# Shaping a nanobody against a bacterial VOC domain protein

The target is a bacterial VOC domain-containing protein, possibly one domain of a longer chain. Its site combines hydrophobic strand residues with neighboring loops and helices. Nothing here is measured: all structures and outcomes are computational predictions.

Target sequence: MSQSLFLVTLVVDDYDRAKDFYCGALGFDCLQDDVQPDGKRWVVVGPTGEDGAAFLLAQAANDRQMAAMGNQTGGRVGFFLKTDDFARDHSSMLANGVQFLEGPRHEVYGTVAVFSDPYGNTFDLIEHVAG

Starting nanobody: QVQLVESGGGVVQPGRSLRLSCAASGFTGGFIRMGWYRQAPGKQRELVASIIPLISGANYADSVKGRFTISRDNSKNTMYLQMNSLKPEDTAVYYCATQRFSPSSYETYDHWGQGTQVTVSS

Predicted complex (target, then binder):
Amino acid sequence: MSQSLFLVTLVVDDYDRAKDFYCGALGFDCLQDDVQPDGKRWVVVGPTGEDGAAFLLAQAANDRQMAAMGNQTGGRVGFFLKTDDFARDHSSMLANGVQFLEGPRHEVYGTVAVFSDPYGNTFDLIEHVAG
Amino acid sequence: QVQLVESGGGVVQPGRSLRLSCAASGFTGGFIRMGWYRQAPGKQRELVASIIPLISGANYADSVKGRFTISRDNSKNTMYLQMNSLKPEDTAVYYCATQRFSPSSYETYDHWGQGTQVTVSS
Repeated sequence: MSQSLFLVTLVVDDYDRAKDFYCGALGFDCLQDDVQPDGKRWVVVGPTGEDGAAFLLAQAANDRQMAAMGNQTGGRVGFFLKTDDFARDHSSMLANGVQFLEGPRHEVYGTVAVFSDPYGNTFDLIEHVAG
Repeated sequence: QVQLVESGGGVVQPGRSLRLSCAASGFTGGFIRMGWYRQAPGKQRELVASIIPLISGANYADSVKGRFTISRDNSKNTMYLQMNSLKPEDTAVYYCATQRFSPSSYETYDHWGQGTQVTVSS
């Protein structure tokens, strides 16, 4: 039996602004970018070489969706980006202008710091202790 | 410690304009989301306008769309609310607030200013 969660929706203001952050600043791949017959775009971005979930970018279509942008979890850290080298990726992300909301923490389970995308969605960047 | 100080409130006649300012001090990181709220006597505090600073994405309550404009001066850590075509129903204490991240509680929370009174009456 095989199941997986493969897409997580992010509500964004503009597909291309969001692609610039995720693919440019974070180094994700643009896995799909297709215009549908109904005028919607199907835009999928995800980390390079990972078998994890990817993001489906969804352009806000009304005021309620605009208000939820960057606030899909009510203030909880919503996403967890695993890395094999925290120092490399933390430095690269800072150089690319990614806003970190705290300095690195060294926990029993690994090294972690919370960062934000341009919308206010909060992420762990986390390197687990080798195990 | 972050402090938010509102200014620019006052008494004006209907149809006139005011510009509110919210100055932030003691800040040691970026703001995630900022906004203006208002509370009239005997009513609950309501959102007036919010902005996501990094994308300048603004959202407005229906009652103020087309009349109020939220903006931010990135160089001064100051947020503004331009209020045009003021009506008596806009009378309220106006508060600025910002969403911040707390490493100790591992979640975001709202930090509030003290408020500034706006009164619109003939």

Numbering runs sequentially along each chain, without an antibody scheme. Replacements are always in the binder, and each design builds on the best so far, the incumbent.

## CDR2 and its neighbors

The first design changes L to Q at position 54, where leucine rests against target P118. It scores below the incumbent. No reliable pose emerges, so lost hydrophobic packing is only a possible explanation.

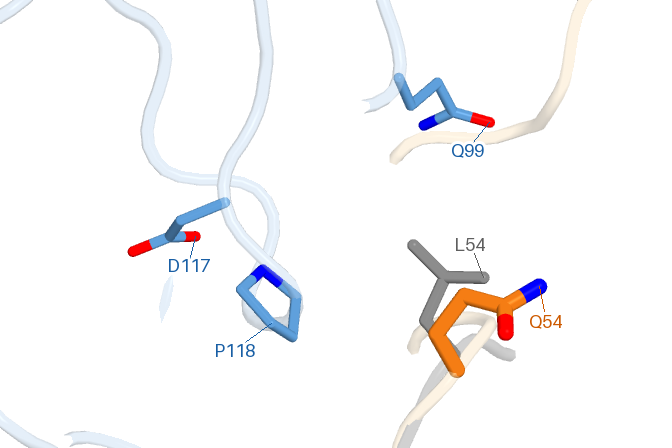
L to Q at position 54, overlaid on the earlier pose, with the old side chain gray, the new one orange, and target Q99, D117 and P118 blue. Only one of the repeated predictions is pictured each time, with dashes for its possible hydrogen bonds; the text follows the consensus of the predictions, so the two can differ.

Next come F to L at position 31, L to I at position 54 and A to L at position 58. The original residues graze target Q99, pack against P118 and brush M66, respectively. The combination scores below the incumbent, and its placement is too uncertain to suggest which replacement is responsible.

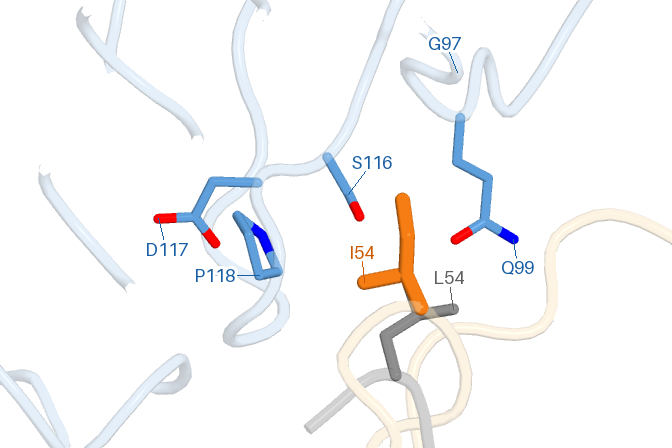
L to I at position 54, beside target Q99, S116 and P118.

Another design pairs L to S at position 54, on target P118, with F to Y at position 101, whose CDR3 ring covers target V77, L101 and V114. It scores about level with the incumbent, which stays. Serine keeps the P118 contact and hydrogen bonds to its backbone, while tyrosine loses V77. A gain and a loss may cancel.

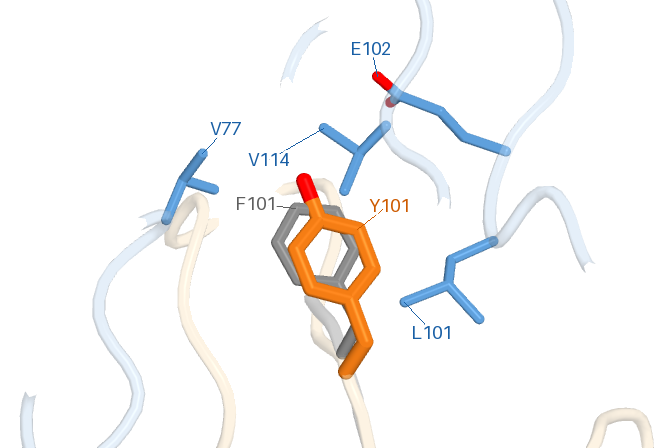
F to Y at position 101, with target V77, L101, E102 and V114.

N to Y at position 59 comes with T to Q at position 108. The asparagine skims target D63, M66 and A67; the threonine lies against target G75, sharing a backbone hydrogen bond. This pair scores below the incumbent. Either larger side chain might fit poorly, but there is no dependable pose to check.

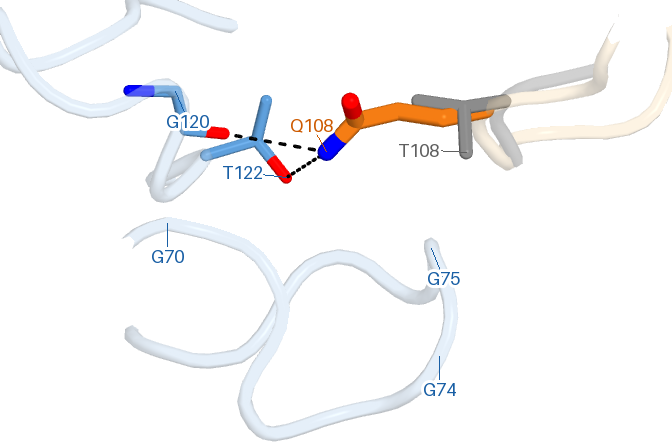
T to Q at position 108, near target G74, G75 and T122.

Position 59 then changes alone, with N to R replacing that light contact on the target helix. The design scores below the incumbent and has no clear binding geometry. Nearby target D63 apparently does not make a positive charge useful here.

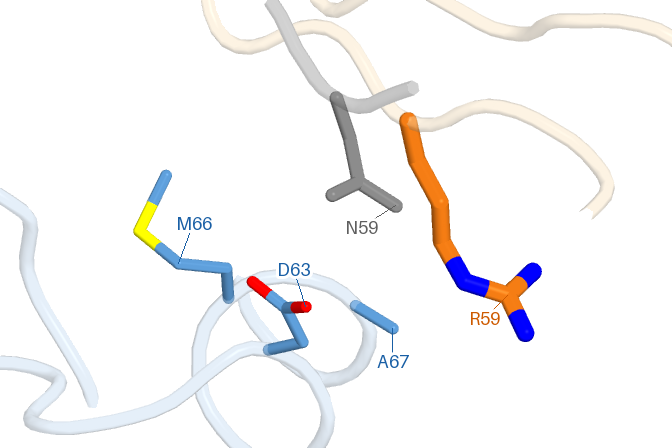
N to R at position 59, facing target D63, M66 and A67.

## Around target L101 and P118

I to L at position 32 is combined with S to E at position 104. The CDR1 isoleucine contacts target L101 and G120, while the CDR3 serine has no consistent partner. The result scores above the incumbent, and both replacements carry forward. Leucine keeps the same partners and glutamate finds no steady one, so the contacts leave the gain unexplained.

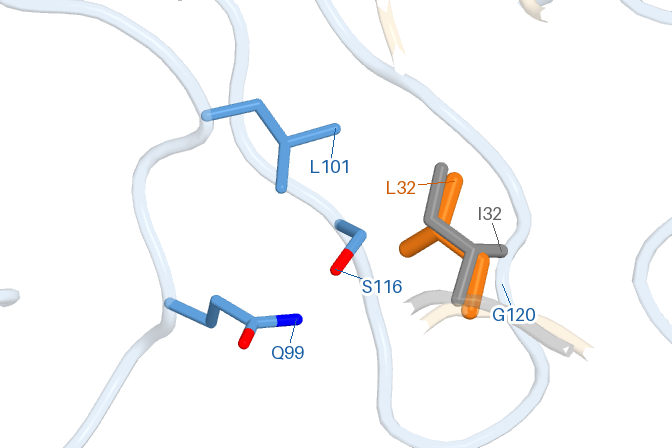
I to L at position 32, beside target L101 and G120.

The next design makes L to Q at position 54, Q to D at position 99 and F to Y at position 101. Beforehand, leucine meets target P118, glutamine grazes target N71, and phenylalanine covers the target's V77, L101 and V114 patch. It scores far below the incumbent, without a trustworthy pose. The new charge may be costly near the interface, though its effect is not isolated.

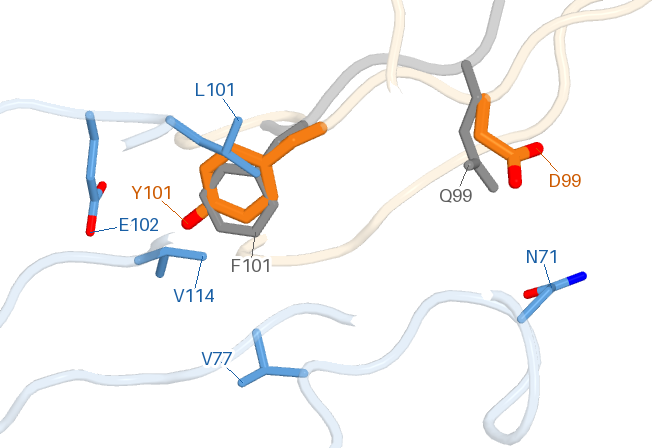
F to Y at position 101 and Q to D at position 99, with target N71, V77, L101 and V114.

F to Y at position 101 now appears alone, adding a hydroxyl to the ring on that patch. This scores below the incumbent. Tyrosine loses target V77, binder I52 loses target M69, and binder I55 loses target D13 and Y119, while the framework gains contacts at target D63 and A67. The hydroxyl may shift the whole nanobody at CDR2's expense.

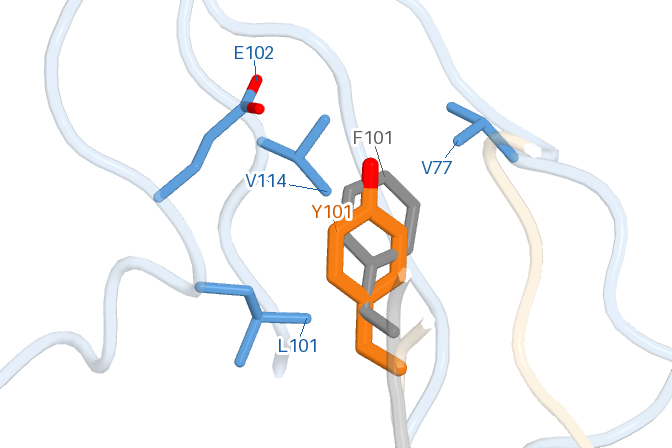
F to Y at position 101, among target V77, L101 and V114.

P to V at position 53 joins L to Q at position 54 and F to Y at position 101. Proline has no stable target contact; the other two sit on target P118 and the hydrophobic patch. Together they score above the incumbent, and all three are kept.

Binder Q54 hydrogen bonds to target Q99, S116 and the D117 backbone while still touching P118. Binder Y101 contacts target L101, E102 and V114, and binder P103 also reaches E102. Removing proline plausibly frees CDR2 to aim the glutamine's amide, although valine is never tested alone. Replacements that lose separately can belong to a better combination.

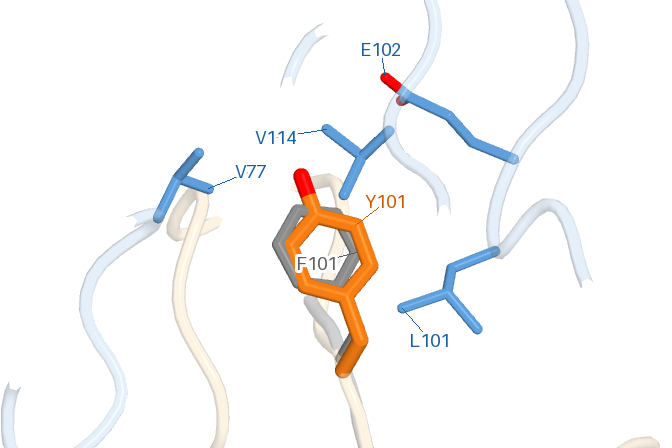
F to Y at position 101, alongside target L101, E102 and V114.

Q to R at position 54 exchanges the amide bonded to target Q99, S116 and D117 for a longer, charged group. The design scores below the incumbent. Arginine retains target Q99 and P118 but loses the S116 and D117 bonds, suggesting that glutamine's reach and ability to both donate and accept matter.

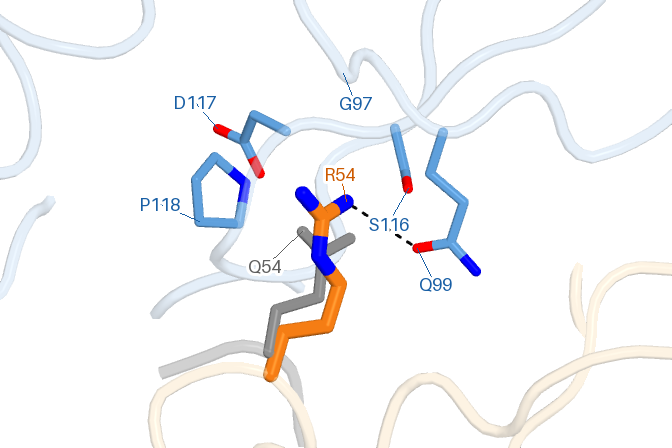
Q to R at position 54, near target Q99, S116, D117 and P118.

Y to N at position 101 and T to A at position 108 shrink the residues lying on target L101, E102 and V114, and on target G75. This design scores far below the incumbent and cannot be placed with confidence. Losing the aromatic surface is a likely cause, but alanine may contribute.

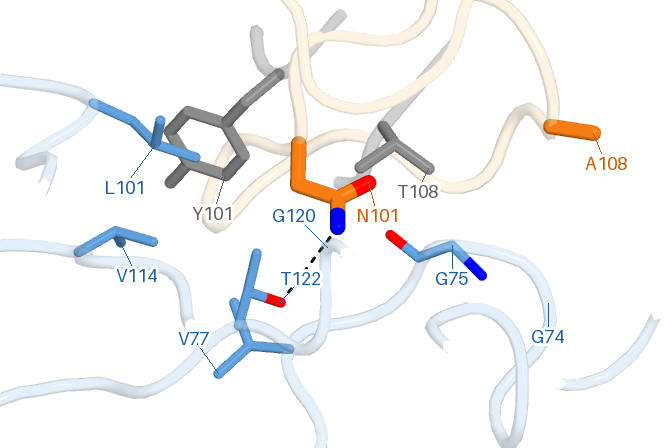
Y to N at position 101 and T to A at position 108, with target G75, L101 and V114.

I to W at position 52, Y to W at position 101 and T to S at position 108 follow. The old residues touch target M69 and Y119, the patch around target L101, and target G75, respectively. The set scores below the incumbent.

Both tryptophans find additional partners, but serine keeps only the backbone pairing with G75. Binder Q54 loses its bond to target Q99, and binder K65 its salt bridge to target D63. Added bulk may be displacing useful interactions elsewhere.

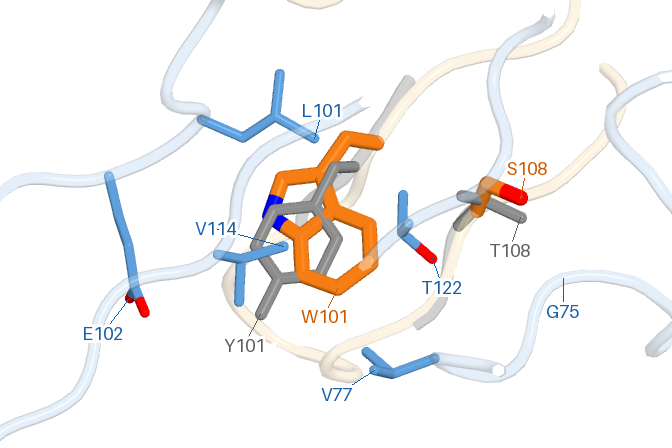
Y to W at position 101 and T to S at position 108, with target G75, V77, L101 and T122.

## The methionine patch and the D124 strand

G to L at position 57 adds a side chain where CDR2 has no lasting target contact. It scores above the incumbent and takes its place. Leucine packs against target D13, M66 and M69, and covering the hydrophobic methionines probably outweighs the packing lost by binder N59 and P103.

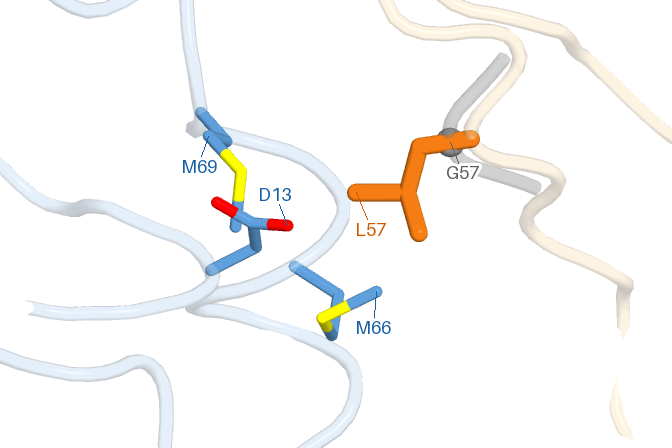
G to L at position 57, beside target D13, M66 and M69.

L to I at position 57 alters that contact, together with Y to V at position 106, where tyrosine packs against target V77, V114 and D124 and hydrogen bonds to D124. The pair scores below the incumbent. Isoleucine keeps only D13, and valine scarcely reaches V77. Either loss could account for the drop.

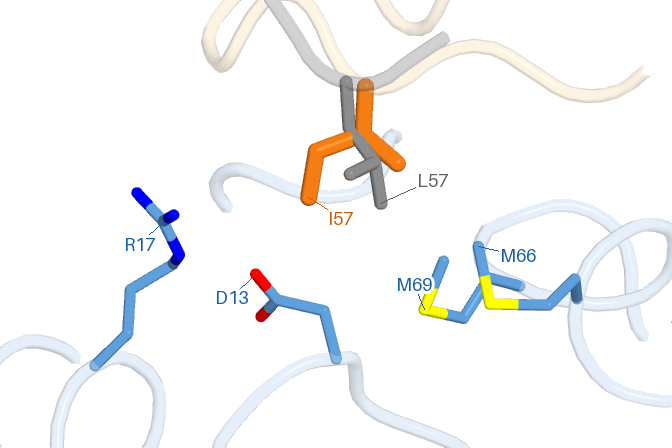
L to I at position 57, with target D13, R17, M66 and M69.

Starting from the same contacts, another design makes L to W at position 57 and Y to D at position 106. It scores below the incumbent. Tryptophan still covers both target methionines, but aspartate sits close to target D124, so charge repulsion in place of a hydrogen bond is a plausible cost.

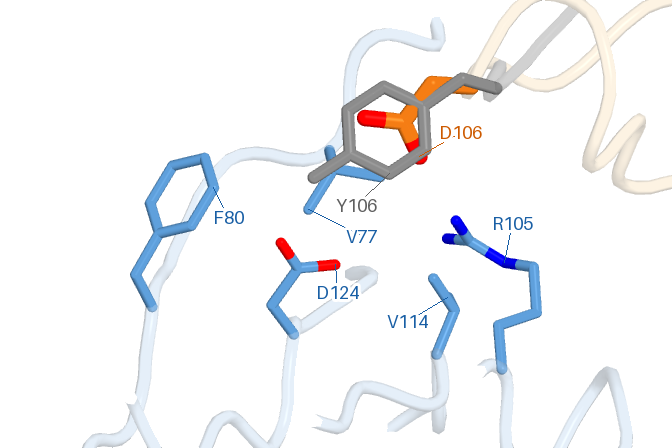
Y to D at position 106, near target V77, V114 and D124.

## Across CDR2 and CDR3

Q to N at position 54 shortens the amide bonded to target Q99, S116 and D117, while Y to G at position 106 removes the ring on target V77, V114 and D124. The result scores below the incumbent. Asparagine retains only Q99 and P118, and glycine merely brushes V77. A salt bridge gained between binder E107 and target R76 seems insufficient to compensate.

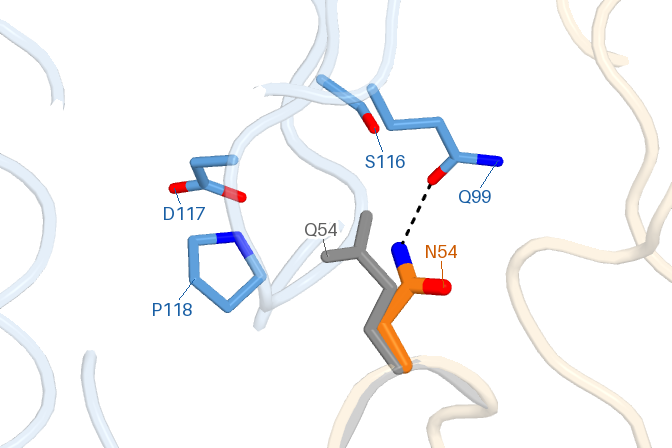
Q to N at position 54, with target Q99, S116, D117 and P118.

N to P at position 59, Y to T at position 101 and P to I at position 103 arrive together. Asparagine lightly touches target M66 and A67, tyrosine rests on target L101 and V114, and proline grazes target L101 and E102. This design scores far below the incumbent. With no credible pose, ring loss and altered backbone flexibility both remain possible causes.

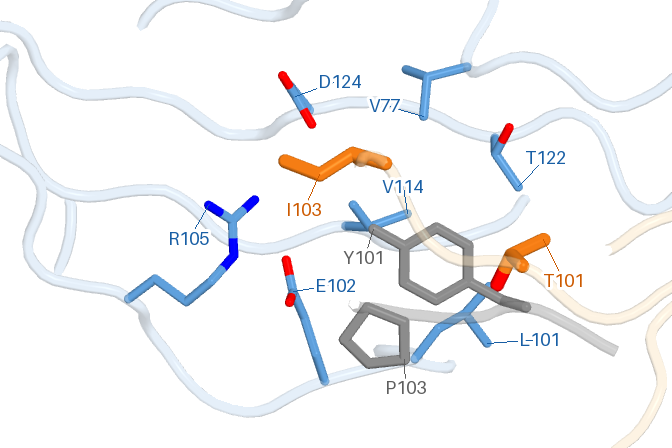
Y to T at position 101 and P to I at position 103, near target L101, E102 and V114.

## The whole interface

The best design is the one that introduces leucine at position 57. It carries L32, V53, Q54, L57, Y101 and E104 and scores far above the start, with moderate confidence in its predicted interface.

Final nanobody: QVQLVESGGGVVQPGRSLRLSCAASGFTGGFLRMGWYRQAPGKQRELVASIIVQISLANYADSVKGRFTISRDNSKNTMYLQMNSLKPEDTAVYYCATQRYSPESYETYDHWGQGTQVTVSS

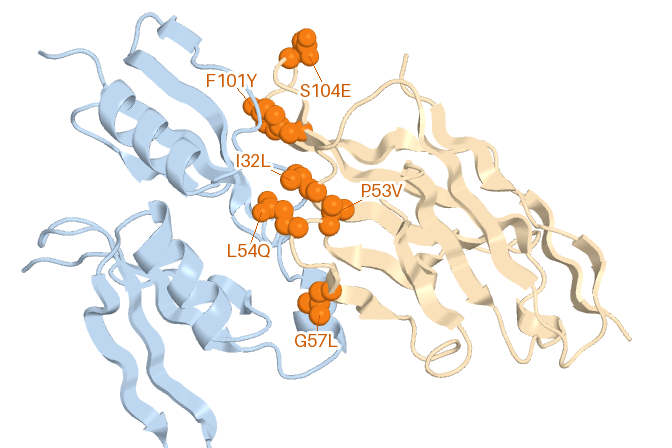
The final complex, with the target pale blue, the binder pale orange and side chains changed from the start as orange spheres.

In CDR2, the predictions favor leucine at position 57 on target M66 and M69, and isoleucines at 52 and 55 around target Y119. Glutamine at 54 suits target Q99, S116 and D117, but appears in an improvement only alongside V53 and Y101.

In CDR3, they favor an aromatic ring at 101 over target L101 and V114, with tyrosine's value depending on CDR2. Tyrosine at 106 supplies the bond to target D124, and threonine at 108 fits against target G75. Binder L32, R33 and K65 add contacts with target L101, M69 and D63, respectively.

The predictions argue against small residues at binder positions 101 and 106, negative charge beside target D124, large residues at binder position 59, and added bulk that disturbs existing bonds. Most of these cautions come from combined replacements, so each is tentative on its own.